Scientist: The binder covers a patch of strands and flanking loops on a Paenibacillus PrcB C-terminal domain-containing protein.

The target is MDRNNRFRALFPGTGGLQHADPAPLRHLSIGIEPLNQEVNRVVIRAEAPHPGYGIRVMGIYFSGGRALIYVEAVRPDPSVMHPQVISAVQTVTYIDNTYTPLFPPEYEKYISPWI

The starting minibinder is EEKVTGISLSYGKSKKILQINLYAEDGSVLKRFKIKDASPAFAEEMQELKDEYLKKHGFLELQ

Backbone model:
Amino acid sequence: MDRNNRFRALFPGTGGLQHADPAPLRHLSIGIEPLNQEVNRVVIRAEAPHPGYGIRVMGIYFSGGRALIYVEAVRPDPSVMHPQVISAVQTVTYIDNTYTPLFPPEYEKYISPWI
Amino acid sequence: EEKVTGISLSYGKSKKILQINLYAEDGSVLKRFKIKDASPAFAEEMQELKDEYLKKHGFLELQ
Repeated sequence: MDRNNRFRALFPGTGGLQHADPAPLRHLSIGIEPLNQEVNRVVIRAEAPHPGYGIRVMGIYFSGGRALIYVEAVRPDPSVMHPQVISAVQTVTYIDNTYTPLFPPEYEKYISPWI
Repeated sequence: EEKVTGISLSYGKSKKILQINLYAEDGSVLKRFKIKDASPAFAEEMQELKDEYLKKHGFLELQ
């Protein structure tokens, strides 16, 4: 009951999932670096339209040995001008090493699935 | 639920807020810390301190 209520609060209908939108980020990727015997340092990387953007983790859903990572773009400060140069952005999260970090399936178009 | 299973750090340039979320095994947020007026340099320092702490202690209580 409490677990189900907390899960619904993290993923309230399609509206909550829609608000965790990676756009306009592209080429999302996950790097996994062992930090110690219990914790992985998980680096989430993407390309942004210009250096004013960032990336942040909106939520993590743990199920079946997987950690589904929901991300969004951090929008630039609208009062600051930025060169229009494609830029790398990244953020770090830390996840118990018994879980495999993955993006949710709806992020397929933002990942680099080719090659 | 009381055990930390994940930690995320996010820095918002527009509002200069550093946010740290601690996640339980069921995916709920156990604790959320918002540090207002955080400079980019402070956010980077906090990242380095969290790396050092978690490398040594795992998900044990912070500080």

Colleague: Its first strand pairs with the target strand around Y94, with its second strand and helix on either side. Every structure and outcome here is computed, not measured.

Scientist: Do G27->F and K55->E hurt binding?

Colleague: Yes, badly: no reliable complex is predicted. Loop residue G27 only grazed target I60 and F62, while helix residue K55 lay against target L35. Either added bulk or reversed charge could be responsible.

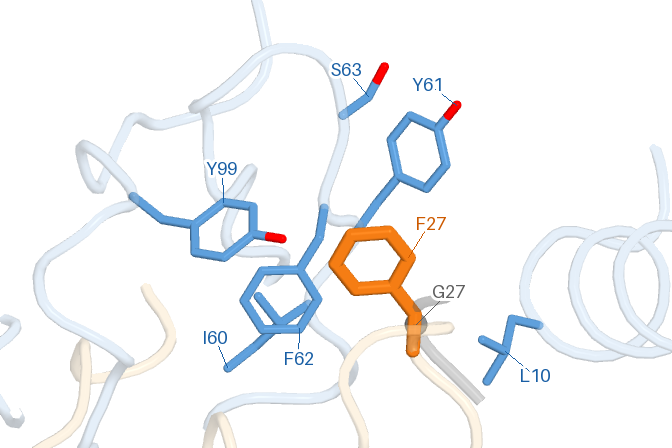
G27->F overlaid on the earlier pose near target I60 and F62, with old side chains gray, new ones orange and target residues blue. The close-ups each come from a single predicted structure, whose polar contacts are dashed; the text goes by what most predictions agree on, which may be fewer bonds.

Scientist: Would D51->E, L54->Q and K55->Q tighten or loosen the grip?

Colleague: Loosen it greatly, with no dependable pose predicted. On the helix, D51 formed a salt bridge with target R41, and L54 and K55 covered target Y94 and L35. Polar glutamine may suit that greasy surface poorly.

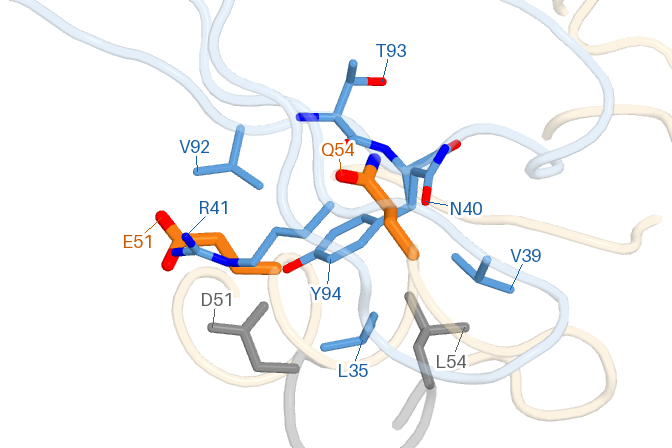
D51->E and L54->Q overlaid on the earlier pose near target L35, R41 and Y94.

Scientist: After A24->E, E25->L and S28->N, does binding go down?

Colleague: Yes, sharply; the modelled docking becomes uncertain. In this loop, leucine cannot keep E25's hydrogen bond to target Y99, and A24->E puts charge near target F62, but their effects can't be separated.

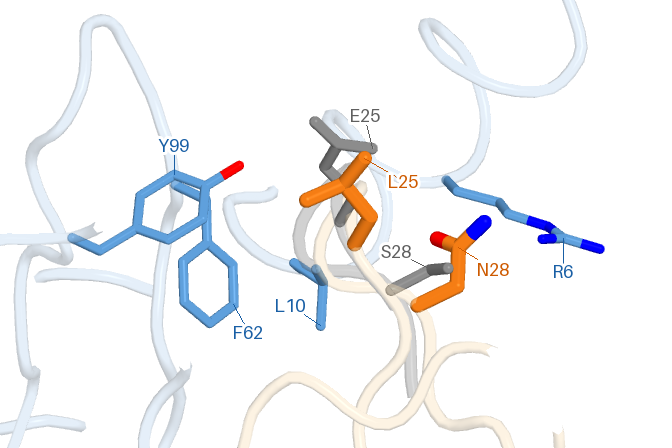
E25->L and S28->N overlaid on the earlier pose near target F62 and Y99.

Scientist: True or false: T5->V, L54->I and L60->K weaken the binder.

Colleague: False, predicted binding improves, making this the current lead. On the first strand, V5 keeps threonine's contacts with target F62 and Y99, perhaps suiting those rings better without a hydroxyl. I54 adds contact with target L35 and V39, while K60 makes no lasting contact. No edit earns sole credit.

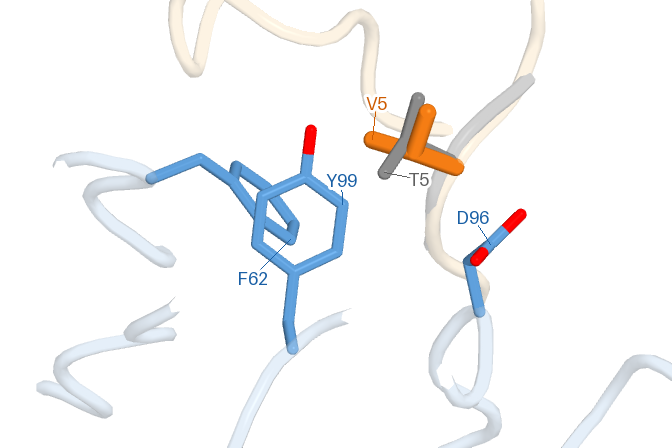
T5->V beside target F62, D96 and Y99.

Scientist: Do K13->E and F59->Y hurt?

Colleague: Yes, severely, leaving no convincing predicted pose. Loop residue F59 nestled among target V39, Y94, I95 and D96, where a hydroxyl may not fit. K13 only brushed target P51, though its charge reversal could matter.

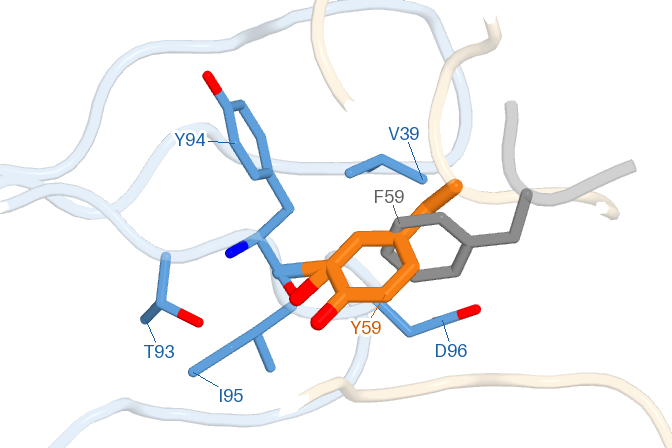
F59->Y among target V39, Y94, I95 and D96.

Scientist: Would I7->L, S14->T and K55->L tighten or loosen the grip?

Colleague: Loosen it, the predictions say. L7 keeps the strand pairing and L55 keeps lysine's contacts, while loop residue T14 trades target D77 for a backbone hydrogen bond at R75. Binder L9 and Q47 lose touch with target Y94 and V92 respectively, suggesting a poorer fit.

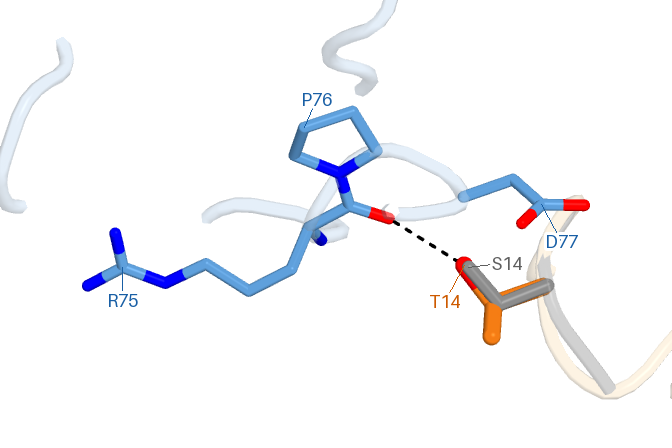
S14->T near target R75, P76 and D77, with the old binder overlaid on the new pose.

Scientist: After S8->M, Y23->W and E25->R, does binding drop?

Colleague: Yes, steeply; no trustworthy pose is predicted. S8 sat against target V57, Y23 against target G59, I60 and F62, and E25 against target Y99. Each replacement is larger, so crowding is plausible.

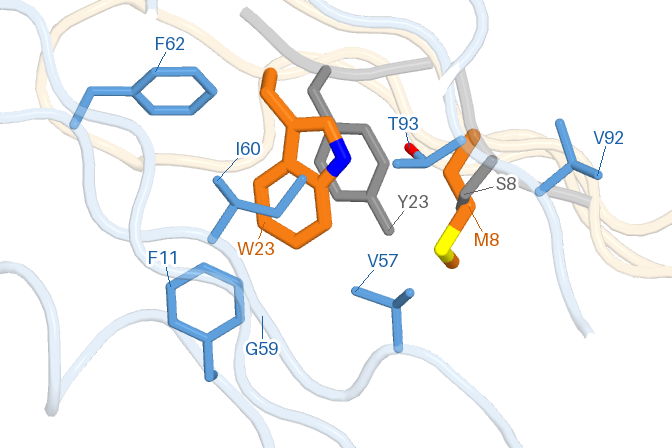
Y23->W and S8->M near target V57, I60, F62 and T93.

Scientist: True or false: S14->N and E25->F weaken the binder.

Colleague: False, predicted binding barely shifts, so the current lead stays. N14 adds contact with target P76, while F25 loses the hydrogen bond to target Y99. That bond appears dispensable, unless the changes offset each other.

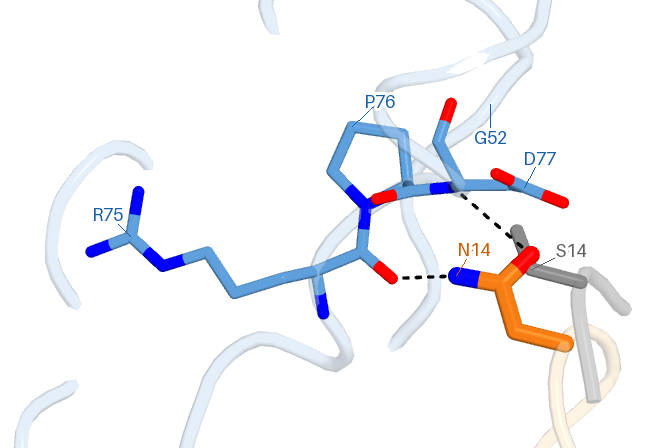
S14->N beside target P76 and D77.

Scientist: Does Y23->W alone hurt?

Colleague: No, it is predicted to help and joins the current lead. From the second strand, the larger ring retains target G59, I60 and F62 and reaches V57 and M58, probably covering more nonpolar surface. That shifts suspicion to its earlier companion edits.

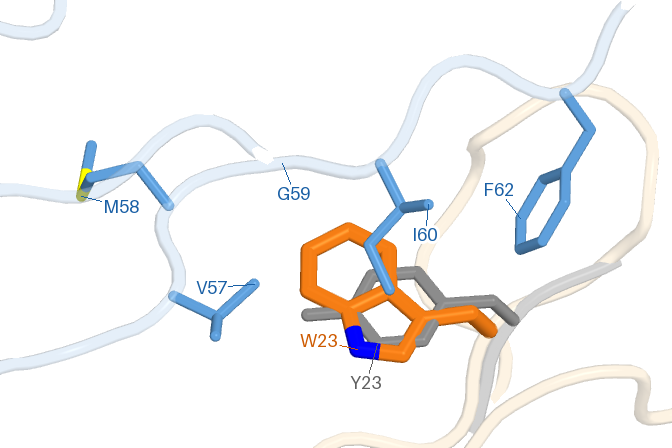
Y23->W over target V57, M58, G59, I60 and F62.

Scientist: Would K50->L tighten or loosen the grip?

Colleague: Tighten it, as modelled, so it is kept. Both side chains touch target Y94 from the helix, but leucine presumably suits the ring better by bringing no charge alongside it.

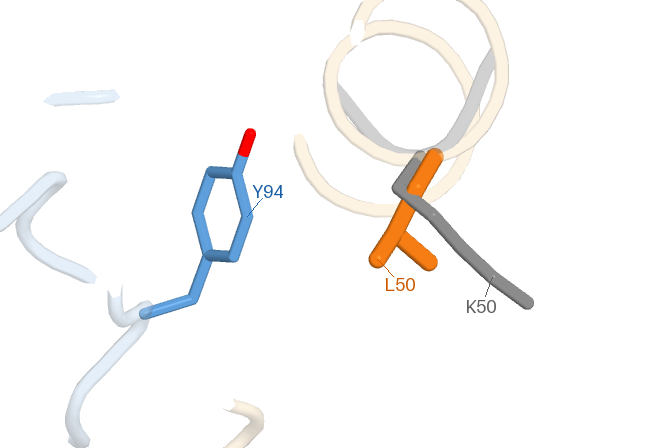
K50->L against target Y94.

Scientist: After S10->D and D51->E, does binding fall?

Colleague: No, predicted binding rises, and both carry forward. On the first strand, D10 stays beside positively charged target R56 and gains hydrogen bonds to target T91 and the V57 backbone. The longer E51 keeps its bonds to target R41 and Y94 and reaches L35. Either could supply the gain.

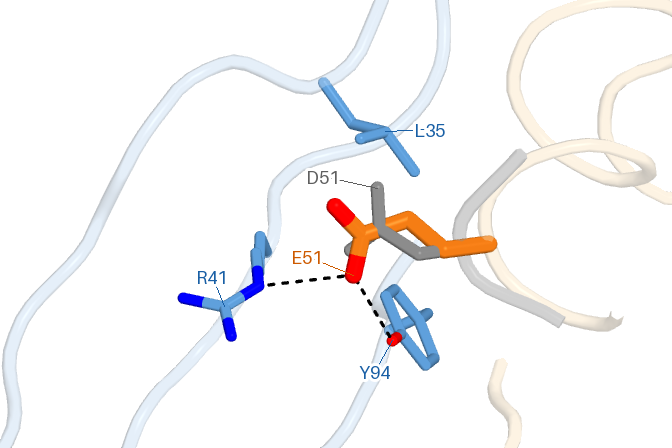
D51->E among target L35, R41 and Y94.

Scientist: True or false: E1->S and I54->L weaken the binder.

Colleague: False, it is predicted to strengthen, and this becomes the current lead. Position 1 has no stable target contact either way, and the restored L54 keeps target L35 and Y94 but loses V39. The contacts don't explain the gain.

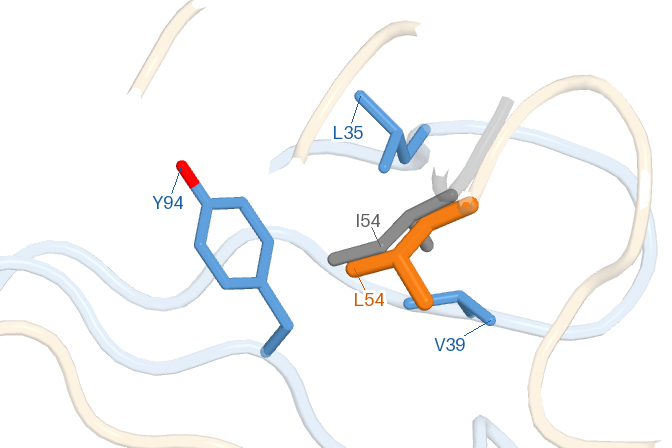
I54->L near target L35, V39 and Y94.

Scientist: Does E25->R alone hurt?

Colleague: No, predicted binding is essentially unchanged, and E25 stays. Arginine also hydrogen-bonds to target Y99, so charge seems unimportant here. That leaves S8->M the likeliest culprit in the candidate containing both.

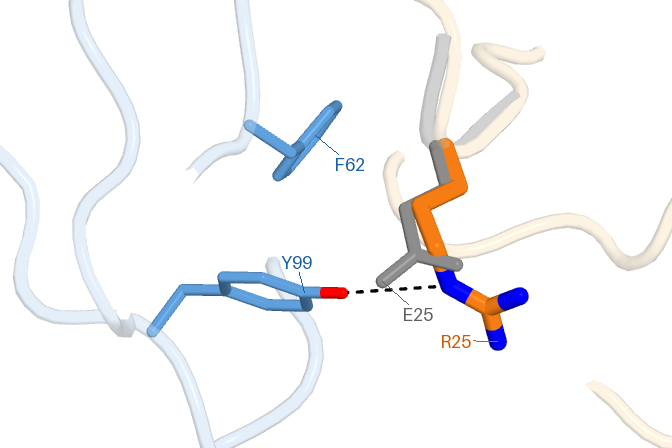
E25->R near target F62 and Y99.

Scientist: Would Q19->E and S28->R tighten or loosen the grip?

Colleague: Likely neither, by prediction, so they are dropped. On the second strand, E19 turns a glancing contact with target R56 into a salt bridge, but binder R32 now sits near R56 too, and repulsion may cancel the benefit. R28 finds no steady partner.

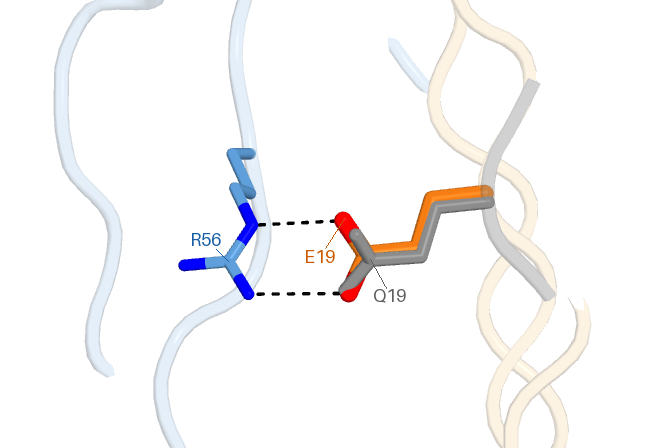
Q19->E beside target R56.

Scientist: After L9->W and K15->A, does binding go down?

Colleague: Yes, predicted binding falls. W9 preserves the backbone bonds to target T91 and V92, but short A15 loses lysine's contact with target P76 and D77. Binder S14 also loses target P76 and H82, and binder Q47 loses target V92. A loosened loop or tryptophan's bulk could explain it.

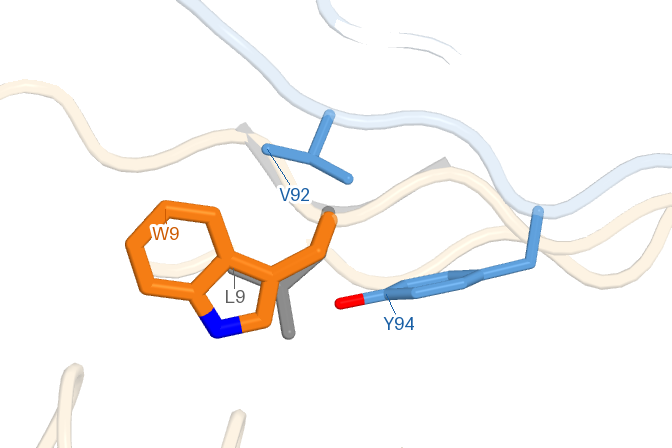
L9->W near target V92 and Y94.

Scientist: True or false: S8->D, E51->R and L54->E weaken the binder.

Colleague: True, drastically, with no credible complex predicted. R51 would face target R41 with like charge, E54 would put an acid against target L35 and Y94, and D8 another against target V57. Any could be disruptive.

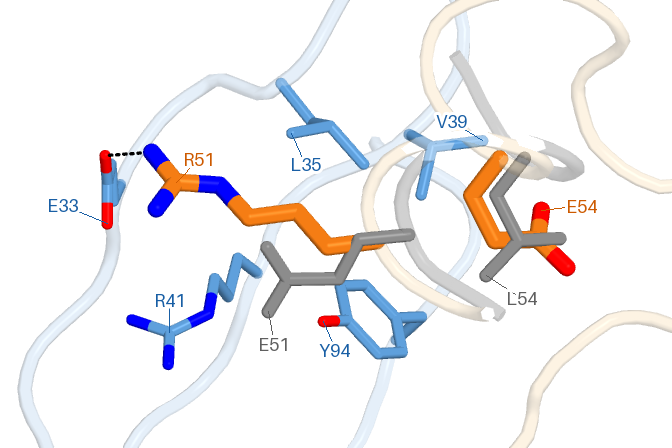
E51->R and L54->E overlaid on the earlier pose near target L35, R41 and Y94.

Scientist: Do D10->S, K15->N and W23->Y hurt?

Colleague: Yes, predicted binding drops greatly. S10 loses the hydrogen bond to target T91, N15 lets go of target P76 and D77, and Y23 no longer reaches target M58. These losses probably add up.

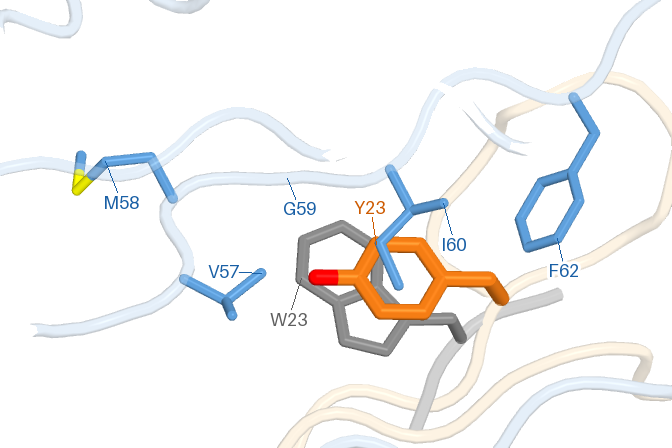
W23->Y over target V57, M58, G59, I60 and F62.

Scientist: Which candidate is best overall?

Colleague: The one that added E1->S and restored L54, predicted to bind far better than the start. It also carries T5->V, S10->D, Y23->W, K50->L, D51->E and L60->K, and its K60 now forms a salt bridge with target E38.

Its sequence is SEKVVGISLDYGKSKKILQINLWAEDGSVLKRFKIKDASPAFAEEMQELLEEYLKKHGFKELQ

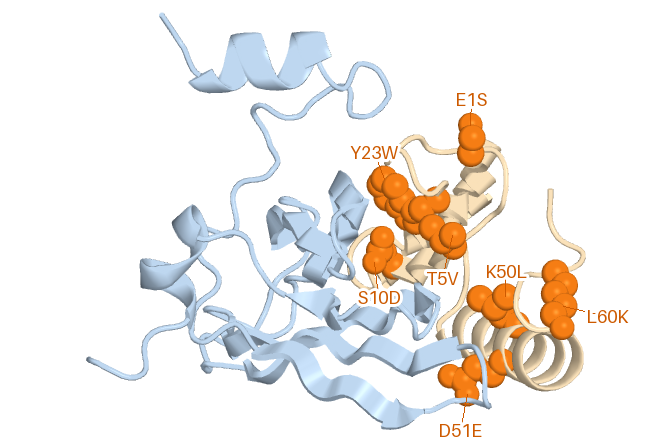
The final complex, target pale blue and binder pale orange, with side chains that differ from the start as orange spheres.

Scientist: So what does this target want from a binder?

Colleague: The predictions favor a strand that pairs through binder V5, I7 and L9, with small S8 against target V57. They favor nonpolar cover: W23 across target M58 to F62, L50 and L54 against target Y94, and F59 by target V39 and I95. Acids at binder 10 and 51 suit target R56 and R41, while binder S14 and K15 hold the target loop at P76 and D77. Binder position 25 is fairly tolerant.

The predictions argue against bulk or charge at binder 8, a shorter side chain at 15, positive charge at 51, polar residues at 54, replacing K55 and a hydroxyl at 59. Those warnings all come from combined edits, so they are less certain than the modelled gains from W23 and L50, each seen alone.